Fitting a minibinder to phosphoglycolate phosphatase

How does a small protein hold on to a surface that is part oily and part charged? This site on bacterial phosphoglycolate phosphatase offers a helix bearing alanine, valine and phenylalanine beside a glutamate, flanked by loops with more charges and backbone groups. Burying nonpolar surface is favorable, but polar groups stripped of water need new partners.

The target sequence: MKTAVFDLDGTIADTIYDLGDAVNYGLEKLGCPVHDYETYKKMVGNGAKTLCDRALPEDKKDKEQKLRGLFREYYGSHYLDKTKLYDGIKETMEKLRDNGVVLAVATNKPEDVAREIIWELLPDIDFVKVLGGVDYRPVKPDSAVLVEIFAALPDVENHVYMIGDSNVDVQTAKNAGIDCIGCVWGFRGRQELESEGAEFIAEKPSDIADIILAK

The starting binder, 73 residues long: SLEEEIEELVEEIEEKAEKVKGKPFSPMIIKFYVRVVGEYLDYKENGELSEDVLEKFKYWLEVVLEYLENRSK

Folding the sequences together gives this model.
């Protein structure tokens, strides 16, 4: 049996525009400099607290909790304004499902928002788990999220793949002792994935199915 | 209490582990359990076992128990 565990931001869905807009909303309210979307692509991946901390000027780090509150206020009603699936992701997941691959989501995005995005964009895909940021679980690259997914799998041999676009996902896979498929189309690109040592590289979503279903 | 619930979870884990004795365990689950126990002991000796910390350890033990339940069927 095979299992595919997907990151959300920069892998399943292009969330950068809504994330960037939400952090910039908070930064503007606090009188702090805003950033462009390409800058935010380098900040996303380690959870909302870290995203907000990275976005603040060095001398304003004490405003992190306020920024995070404003971010949540905005993002909570705007998370689907510009957020869309990457082309080919839905078809790829359908192909994996139809070939008996178990599907799961492991993201540092807050779990409630992550579940809403998955429900809205992929309502016909059954995920064994959709796990996101919660206070009792350490964020990726800690492997705890993968341990929780693995604990839920049936009592058969299972080849698990971590699928993501950033060094965080490659490191998570390494910490869990599983293979990683690096997704070039996301936020970080090929150089980061290769330098971090991703076992496989996917140029487009259909490559994920080709890699997993290979004999 | 949370401490009593944790003790009950450990006892349940021990019972389920006996039912799967001789089956191969995932190295990932073994490493995770060792890590959880080590962190708990470190908190007990060097930190405060607050209600939030105890809830975290209860959660992790429930993950281990789920694994064992799925293998003991």
């Amino acid at each position: 049996m095979k299992t595919a565990v997907f990151d959300l931001d920069g892998t399943i869905a292009d969330t950068i525009y809504d994330l960037g807009d939400a952090v910039n909303y908070g930064l503007e309210k606090l009188g702090c400099p805003v950033h462009d979307y390409e800058t935010y692509k380098k900040m996303v991946g380690n959870g909302a607290k870290t995203l907000c901390d990275r976005a603040l000027p060095e001398d304003k780090k004490d405003k992190e909790q306020k920024l995070r509150g404003l971010f949540r206020e905005y993002y909570g009603s705007h998370y689907l304004d510009k957020t869309k699936l990457y082309d080919g992701i839905k078809e790829t997941m359908e192909k994996l499902r139809d070939n008996g691959v178990v599907l799961a989501v492991a993201t540092n995005k807050p779990e409630d928002v992550a579940r809403e995005i998955i429900w809205e964009l992929l309502p016909d895909i059954d995920f064994v788990k959709v796990l996101g940021g919660v206070d009792y679980r350490p964020v990726k690259p800690d492997s705890a999220v993968l341990v929780e997914i693995f604990a839920a799998l049936p009592d058969v041999e299972n080849h698990v793949y971590m699928i993501g676009d950033s060094n965080v996902d490659v490191q998570t896979a390494k910490n869990a002792g599983i293979d990683c498929i690096g997704c070039v189309w996301g936020f970080r690109g090929r150089q980061e994935l290769e330098s971090e040592g991703a076992e496989f590289i996917a140029e487009k979503p259909s490559d994920i199915a080709d890699i997993i279903l290979a004999k | 209490s949370l401490e009593e619930e944790i003790e009950e979870l450990v006892e349940e884990i021990e019972e389920k582990a006996e039912k799967v004795k001789g089956k191969p365990f995932s190295p990932m689950i073994i490493k995770f359990y060792v890590r959880v126990v080590g962190e708990y002991l470190d908190y007990k000796e060097n930190g405060e076992l607050s209600e939030d910390v105890l809830e975290k350890f209860k959660y992790w033990l429930e993950v281990v128990l789920e694994y064992l339940e799925n293998r003991s069927k």

Every structure and outcome here is predicted by computation, and none has been measured. Each mutant is made from and compared with the reference, the best design so far. All swaps are in the binder, and residues numbered above 73 belong to the target.

What happens with Phe32→Val/Arg35→His, both in the binder's second helix? The mutant ranks far worse. In the reference, Phe32 rests on the target's Val147 and Arg35 forms a salt bridge with Asp142, whereas the mutant cannot be placed reliably. Losing the ring, the charge or both could be responsible.

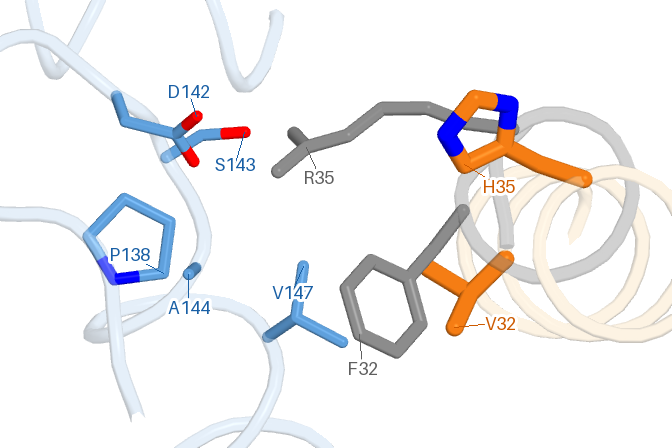
Phe32→Val/Arg35→His near target Asp142, Ala144 and Val147, with old side chains gray, new ones orange and target residues blue. The close-ups each come from a single predicted structure, whose polar contacts are dashed; the text counts only contacts that most of the models share.

And Val34→Asn, in the same helix? This swap is predicted to be beneficial, and the mutant becomes the reference. Neither valine nor the polar asparagine keeps steady contact with the target, and elsewhere Glu66 leaves Ala152. The contacts do not explain the gain.

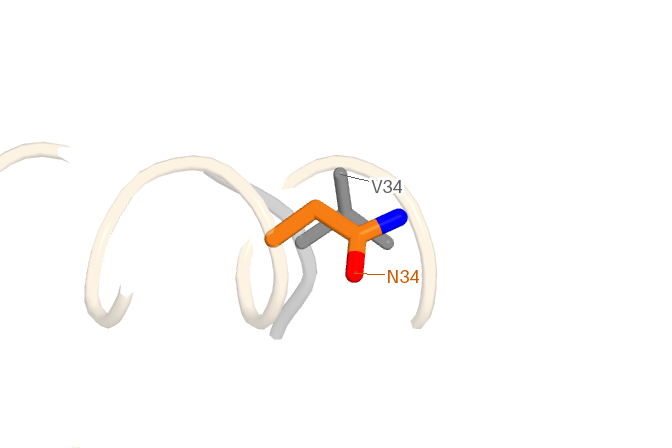
Val34→Asn, with no target residue near enough to be drawn.

How about Phe32→Asp/Arg71→Gln, spanning the second and third helices? Predicted affinity is much lower. Phe32 covers Ala144 and Val147 in the reference, while Arg71 pairs with Asp155; after the swaps, no dependable binding arrangement emerges. A carboxylate should suit that nonpolar patch poorly, though its effect cannot be separated from the glutamine's.

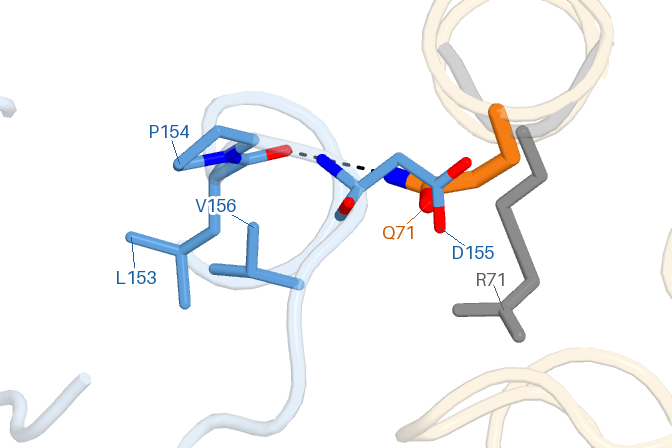
Arg71→Gln beside target Leu153, Pro154, Asp155 and Val156.

What do you expect from Phe32→Leu/Arg35→Met? It is a far poorer predicted binder, again with no trustworthy placement. Leucine is hydrophobic but lacks the broad ring that covers Ala144 and Val147, and methionine offers Asp142 no charge. Either shortfall could matter.

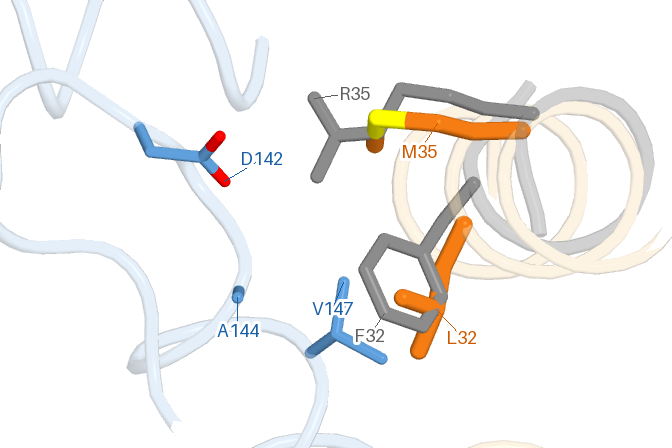
Phe32→Leu/Arg35→Met laid onto the reference pose, near target Asp142, Ala144 and Val147.

Where does Tyr67→Phe/Arg71→Lys, in the third helix, land? It ranks worse. Phe67 keeps the tyrosine's contact with Ala151 and adds Phe150, but Lys71 only grazes Pro154 and Asp155, without arginine's salt bridge. Lys23 also loses its bridge to Asp155, while Met28 and Ile29 leave Leu146 and Val147. Keeping a positive charge is apparently not enough to keep the contacts.

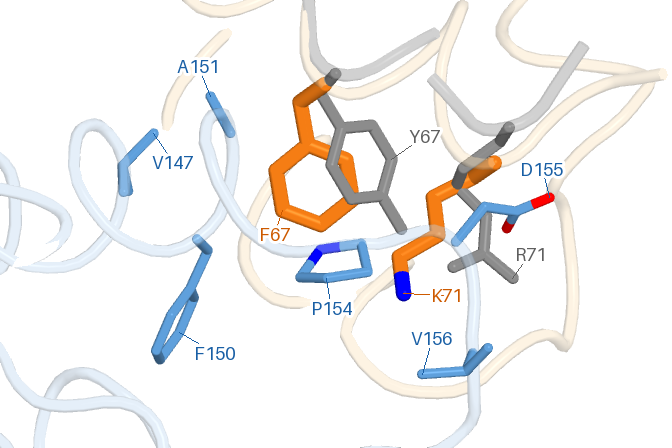
Tyr67→Phe/Arg71→Lys with target Phe150, Ala151, Pro154 and Asp155.

What follows from Val63→Asn/Tyr67→Leu/Arg71→Gln, all along that helix? The modelled interaction gets much weaker. The binder shifts, and although Leu67 reaches both Phe150 and Ala151, Asn63 merely skims Val147 and Glu148, where valine sat closely. Gln71 hardly reaches Asp155, and Lys23, Met28 and Ile29 lose the same partners as before. A polar amide facing Val147 may be part of the cost.

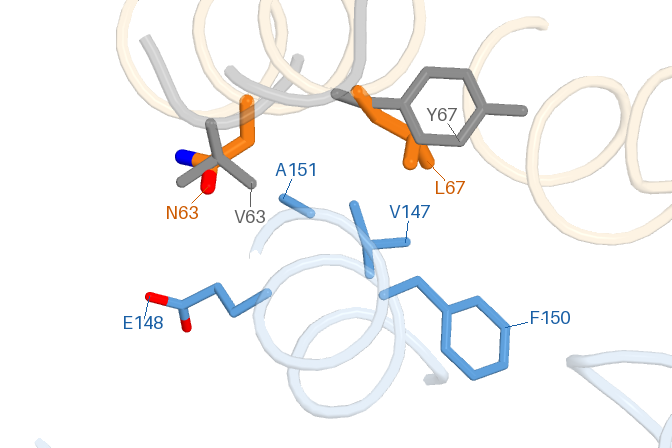
Val63→Asn/Tyr67→Leu against target Val147, Glu148, Phe150 and Ala151.

Which way does Glu66→Gln/Tyr67→Phe go? It ranks better, and both swaps are carried forward. Gln66 stays on Ala151, while Phe67 again adds Phe150. The binder's loop residue Phe25 gains Phe150 and Val160, although Met28 leaves Leu146 and Arg71 loses its salt bridge. Shedding a charge and a hydroxyl plausibly favors a nonpolar cluster around Phe150, but neither swap can take sole credit.

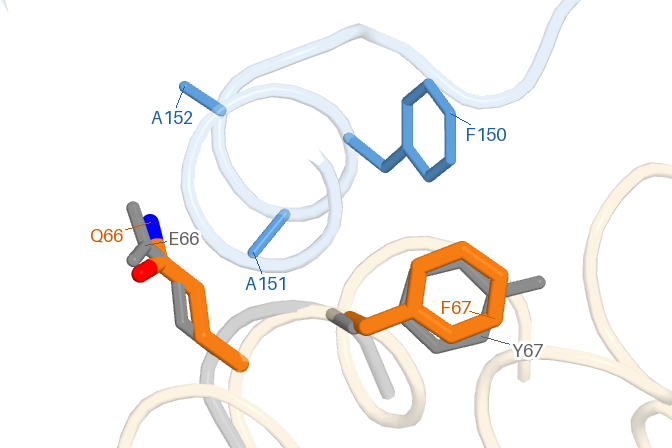
Glu66→Gln/Tyr67→Phe next to target Phe150, Ala151 and Ala152.

What of Ile29→Glu/Lys56→Leu/Arg71→Ser, across both helices? The combination is predicted to be strongly deleterious. In the reference, Ile29 meets Val147, Lys56 lies against Tyr136, and Arg71 hydrogen-bonds to the backbone of Phe150 and Leu153. The mutant's position is too uncertain to assign contacts, though a charge beside Val147 is a reasonable suspect.

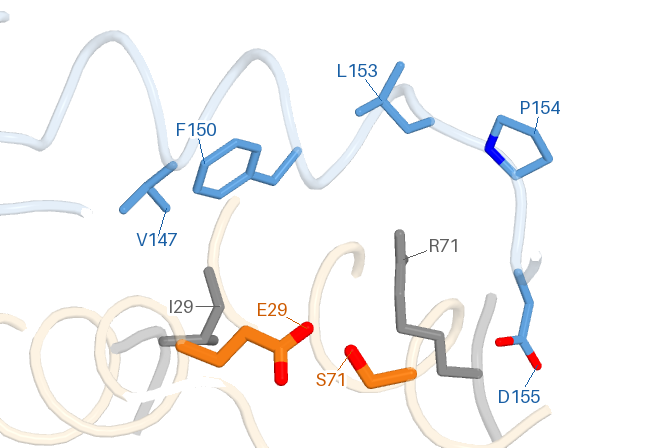
Ile29→Glu/Arg71→Ser superimposed on the reference pose, with target Val147, Phe150, Leu153 and Asp155.

How does Phe25→Ala/Lys56→Gly/Phe67→Ile fare? It ranks far worse. Ala25 gives up the ring's contacts with Phe150, Val160 and Ile178, and Gly56 gives up Tyr136. Ile67 retains Phe150 and Ala151, but Val63 leaves Val147 and Glu148, and Trp60 loses its hydrogen bond to the Tyr136 backbone. Ile29 reaching Phe150 and a restored Arg71 salt bridge seem too little to repay so much lost packing.

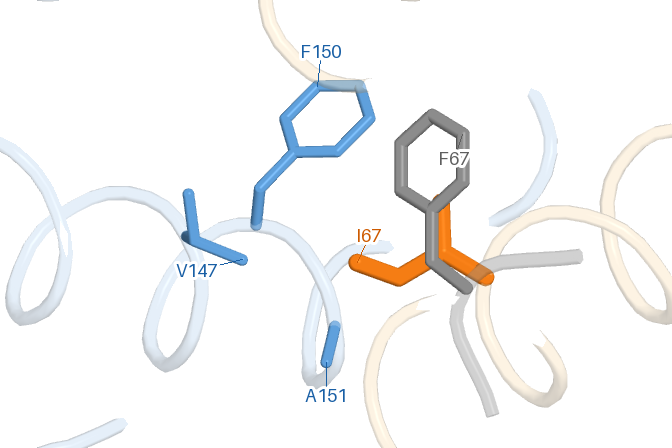
Phe67→Ile facing target Val147, Phe150 and Ala151.

What would Tyr59→Trp/Arg71→Tyr do in the third helix? Predicted affinity falls sharply. Tyr59 touches Tyr136 and hydrogen-bonds to Glu148, whereas tryptophan keeps only Tyr136, perhaps because it cannot put a donor where the hydroxyl was. Tyr71 exchanges arginine's backbone hydrogen bonds for contact with Val156. Trp60 and Val63 also leave Glu148, and Lys23 loses its salt bridge.

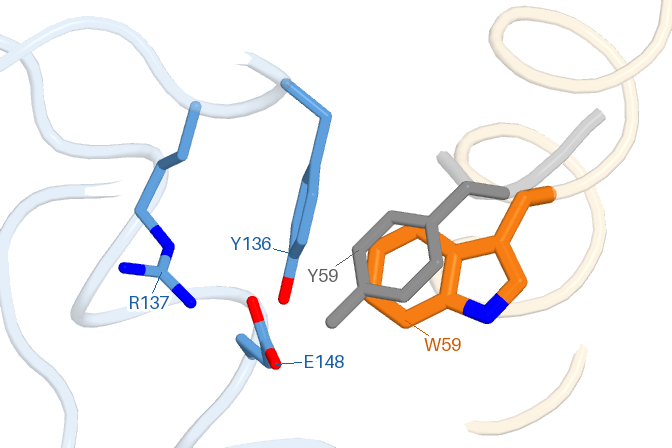
Tyr59→Trp among target Tyr136, Arg137 and Glu148.

And Met28→Ile, early in the second helix? The modelled interaction gets stronger, making this the new reference. Isoleucine keeps methionine's contacts with Phe150 and Ala176 but drops Val147, and Phe67 leaves Phe150. Meanwhile Lys23 settles against Asp155, Pro24 meets Glu157, and Arg71 adds a hydrogen bond to the Pro154 backbone. The shorter, branched side chain may seat the binder closer to that target loop.

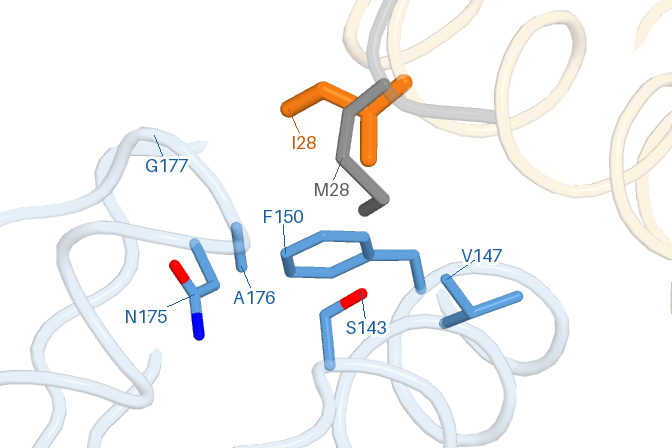
Met28→Ile near target Val147, Phe150 and Ala176.

What does Phe25→Tyr do in the binder's loop? It is predicted to be neutral, so the reference keeps phenylalanine. The ring still lies on Phe150 and Val160, and now reaches Ile178 and hydrogen-bonds to the backbone of Asn158 and Val160. Ile29 and Phe67 also gain Phe150. The new interactions may only repay the cost of taking the hydroxyl out of water.

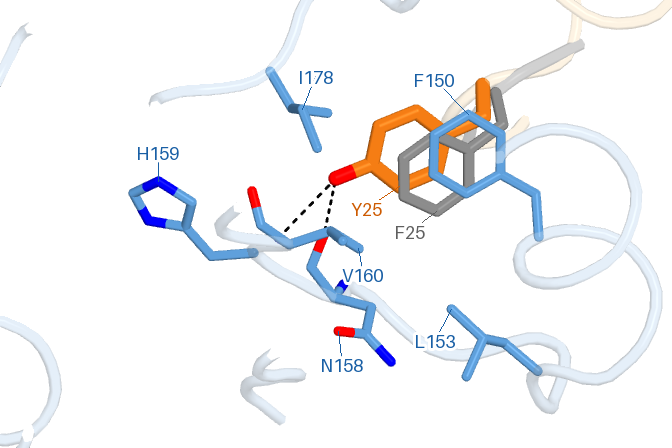
Phe25→Tyr with target Phe150, Asn158, Val160 and Ile178.

How does Arg71→Gln behave alone? The mutant is a poorer predicted binder. Arginine lies along Asp155 and hydrogen-bonds to the backbone of Phe150, Leu153 and Pro154, while glutamine just brushes Pro154 and Asp155. The likely trouble is that those interactions go with nothing to replace them.

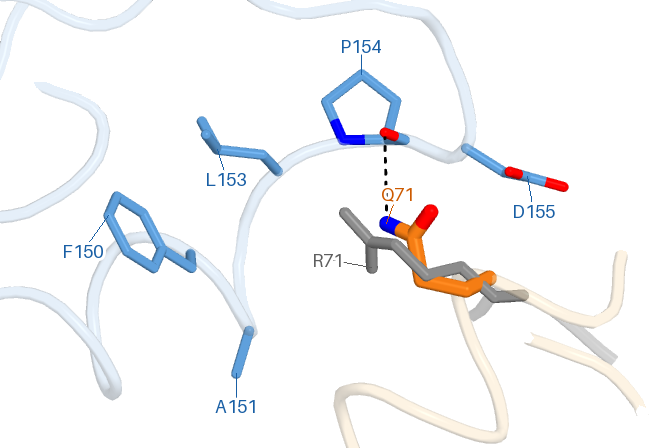
Arg71→Gln alongside target Phe150, Leu153, Pro154 and Asp155.

Where would you place Lys23→Thr/Val63→Thr/Gln66→Gly? It ranks far worse. Thr23 cannot keep lysine's salt bridge to Asp155, Thr63 has only a marginal version of valine's contact with Glu148, and Gly66 leaves Ala151. Asn70 and Arg71 lose hydrogen bonds to the backbone of Ala151 and Phe150, though Phe25 gains Leu153 and Arg71 pairs with Asp155. Glycine may also loosen the helix.

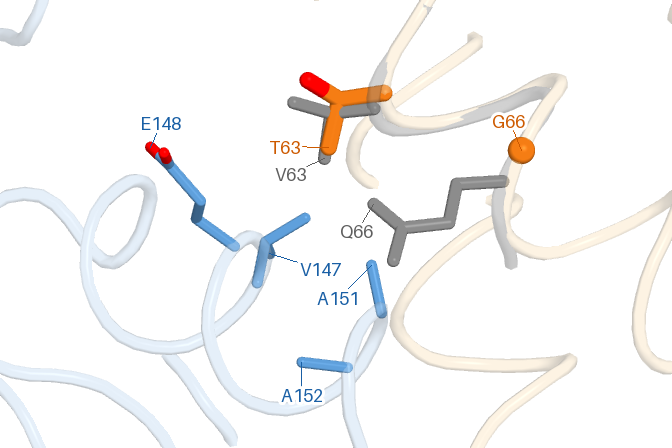
Val63→Thr/Gln66→Gly opposite target Val147, Glu148, Ala151 and Ala152.

What comes of Ile29→Val/Arg35→Glu/Arg71→Ala? Predicted affinity is higher, and all three swaps enter the reference. Val29 keeps Val147, Glu35 has no steady partner in place of Asp142, and Ala71 trades the backbone hydrogen bonds for Val156. Lys23 leaves Asp155, but Pro24 gains Val156, Phe25 gains Leu153 and Phe67 regains Phe150. Closer nonpolar packing seems to outweigh the polar losses. Since Arg35 is dispensable here, losing Phe32 becomes the likelier cause of the earlier setbacks involving both.

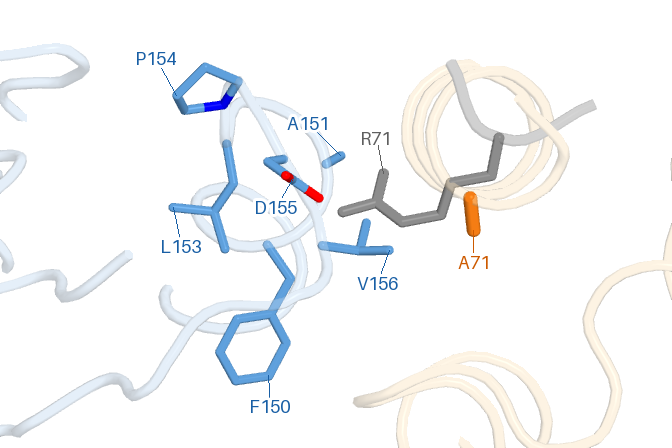
Arg71→Ala by target Phe150, Leu153, Asp155 and Val156.

And what about Tyr59→Ser? The modelled interaction becomes much weaker. Serine scarcely reaches Tyr136 and loses both the packing and the hydrogen bond with Glu148. Neighboring Trp60 gains Pro138 but leaves Ala144 and Glu148. The tyrosine ring probably both covers surface and carries the hydroxyl to its partner.

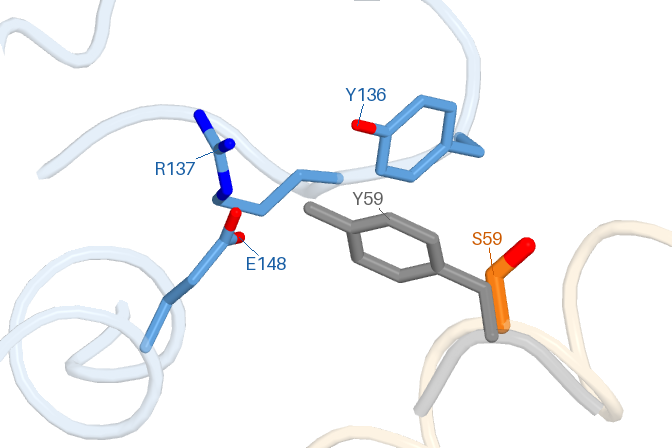
Tyr59→Ser beside target Tyr136, Arg137 and Glu148.

The best design overall therefore carries Met28→Ile/Ile29→Val/Val34→Asn/Arg35→Glu/Glu66→Gln/Tyr67→Phe/Arg71→Ala. It ranks far better than the start, and its interface is predicted with confidence.

Its sequence: SLEEEIEELVEEIEEKAEKVKGKPFSPIVIKFYNEVVGEYLDYKENGELSEDVLEKFKYWLEVVLQFLENASK

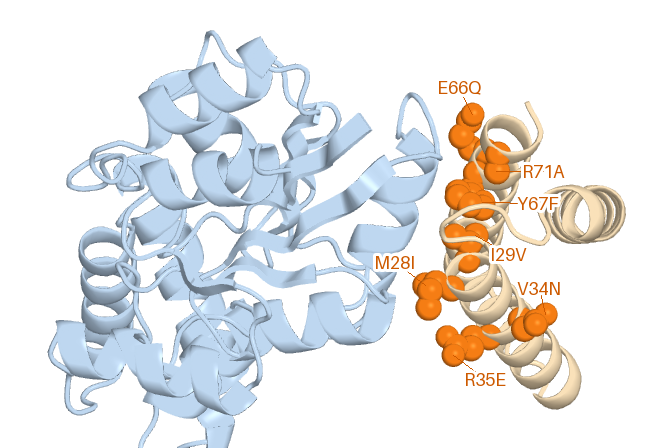
The whole final complex, with the target pale blue, the binder pale orange and side chains that differ from the start as orange spheres.

So what does this target want? The predictions favor nonpolar coverage of its helix and the following loop: Phe32 over Ala144 and Val147, compact Val29 and Val63 against Val147, Ile28 on Ala176, and Phe25 and Phe67 around Phe150, with tyrosine about as good at position 25. They also favor well-placed hydrogen bonds, most clearly from Tyr59 to Glu148, while Trp60 and Asn70 bond to the target's backbone. Position 71 can bind the loop's backbone with arginine or, alongside other swaps, meet Val156 with alanine, but glutamine serves poorly.

The predictions disfavor shrinking Tyr59. Less certainly, since those swaps come in groups, they warn against replacing Phe32, putting polar groups at positions 29 and 63, cutting Phe25 down to alanine, or placing glycine in the third helix. For all the charge around this site, the top-ranked design does without salt bridges to Asp142 or Asp155.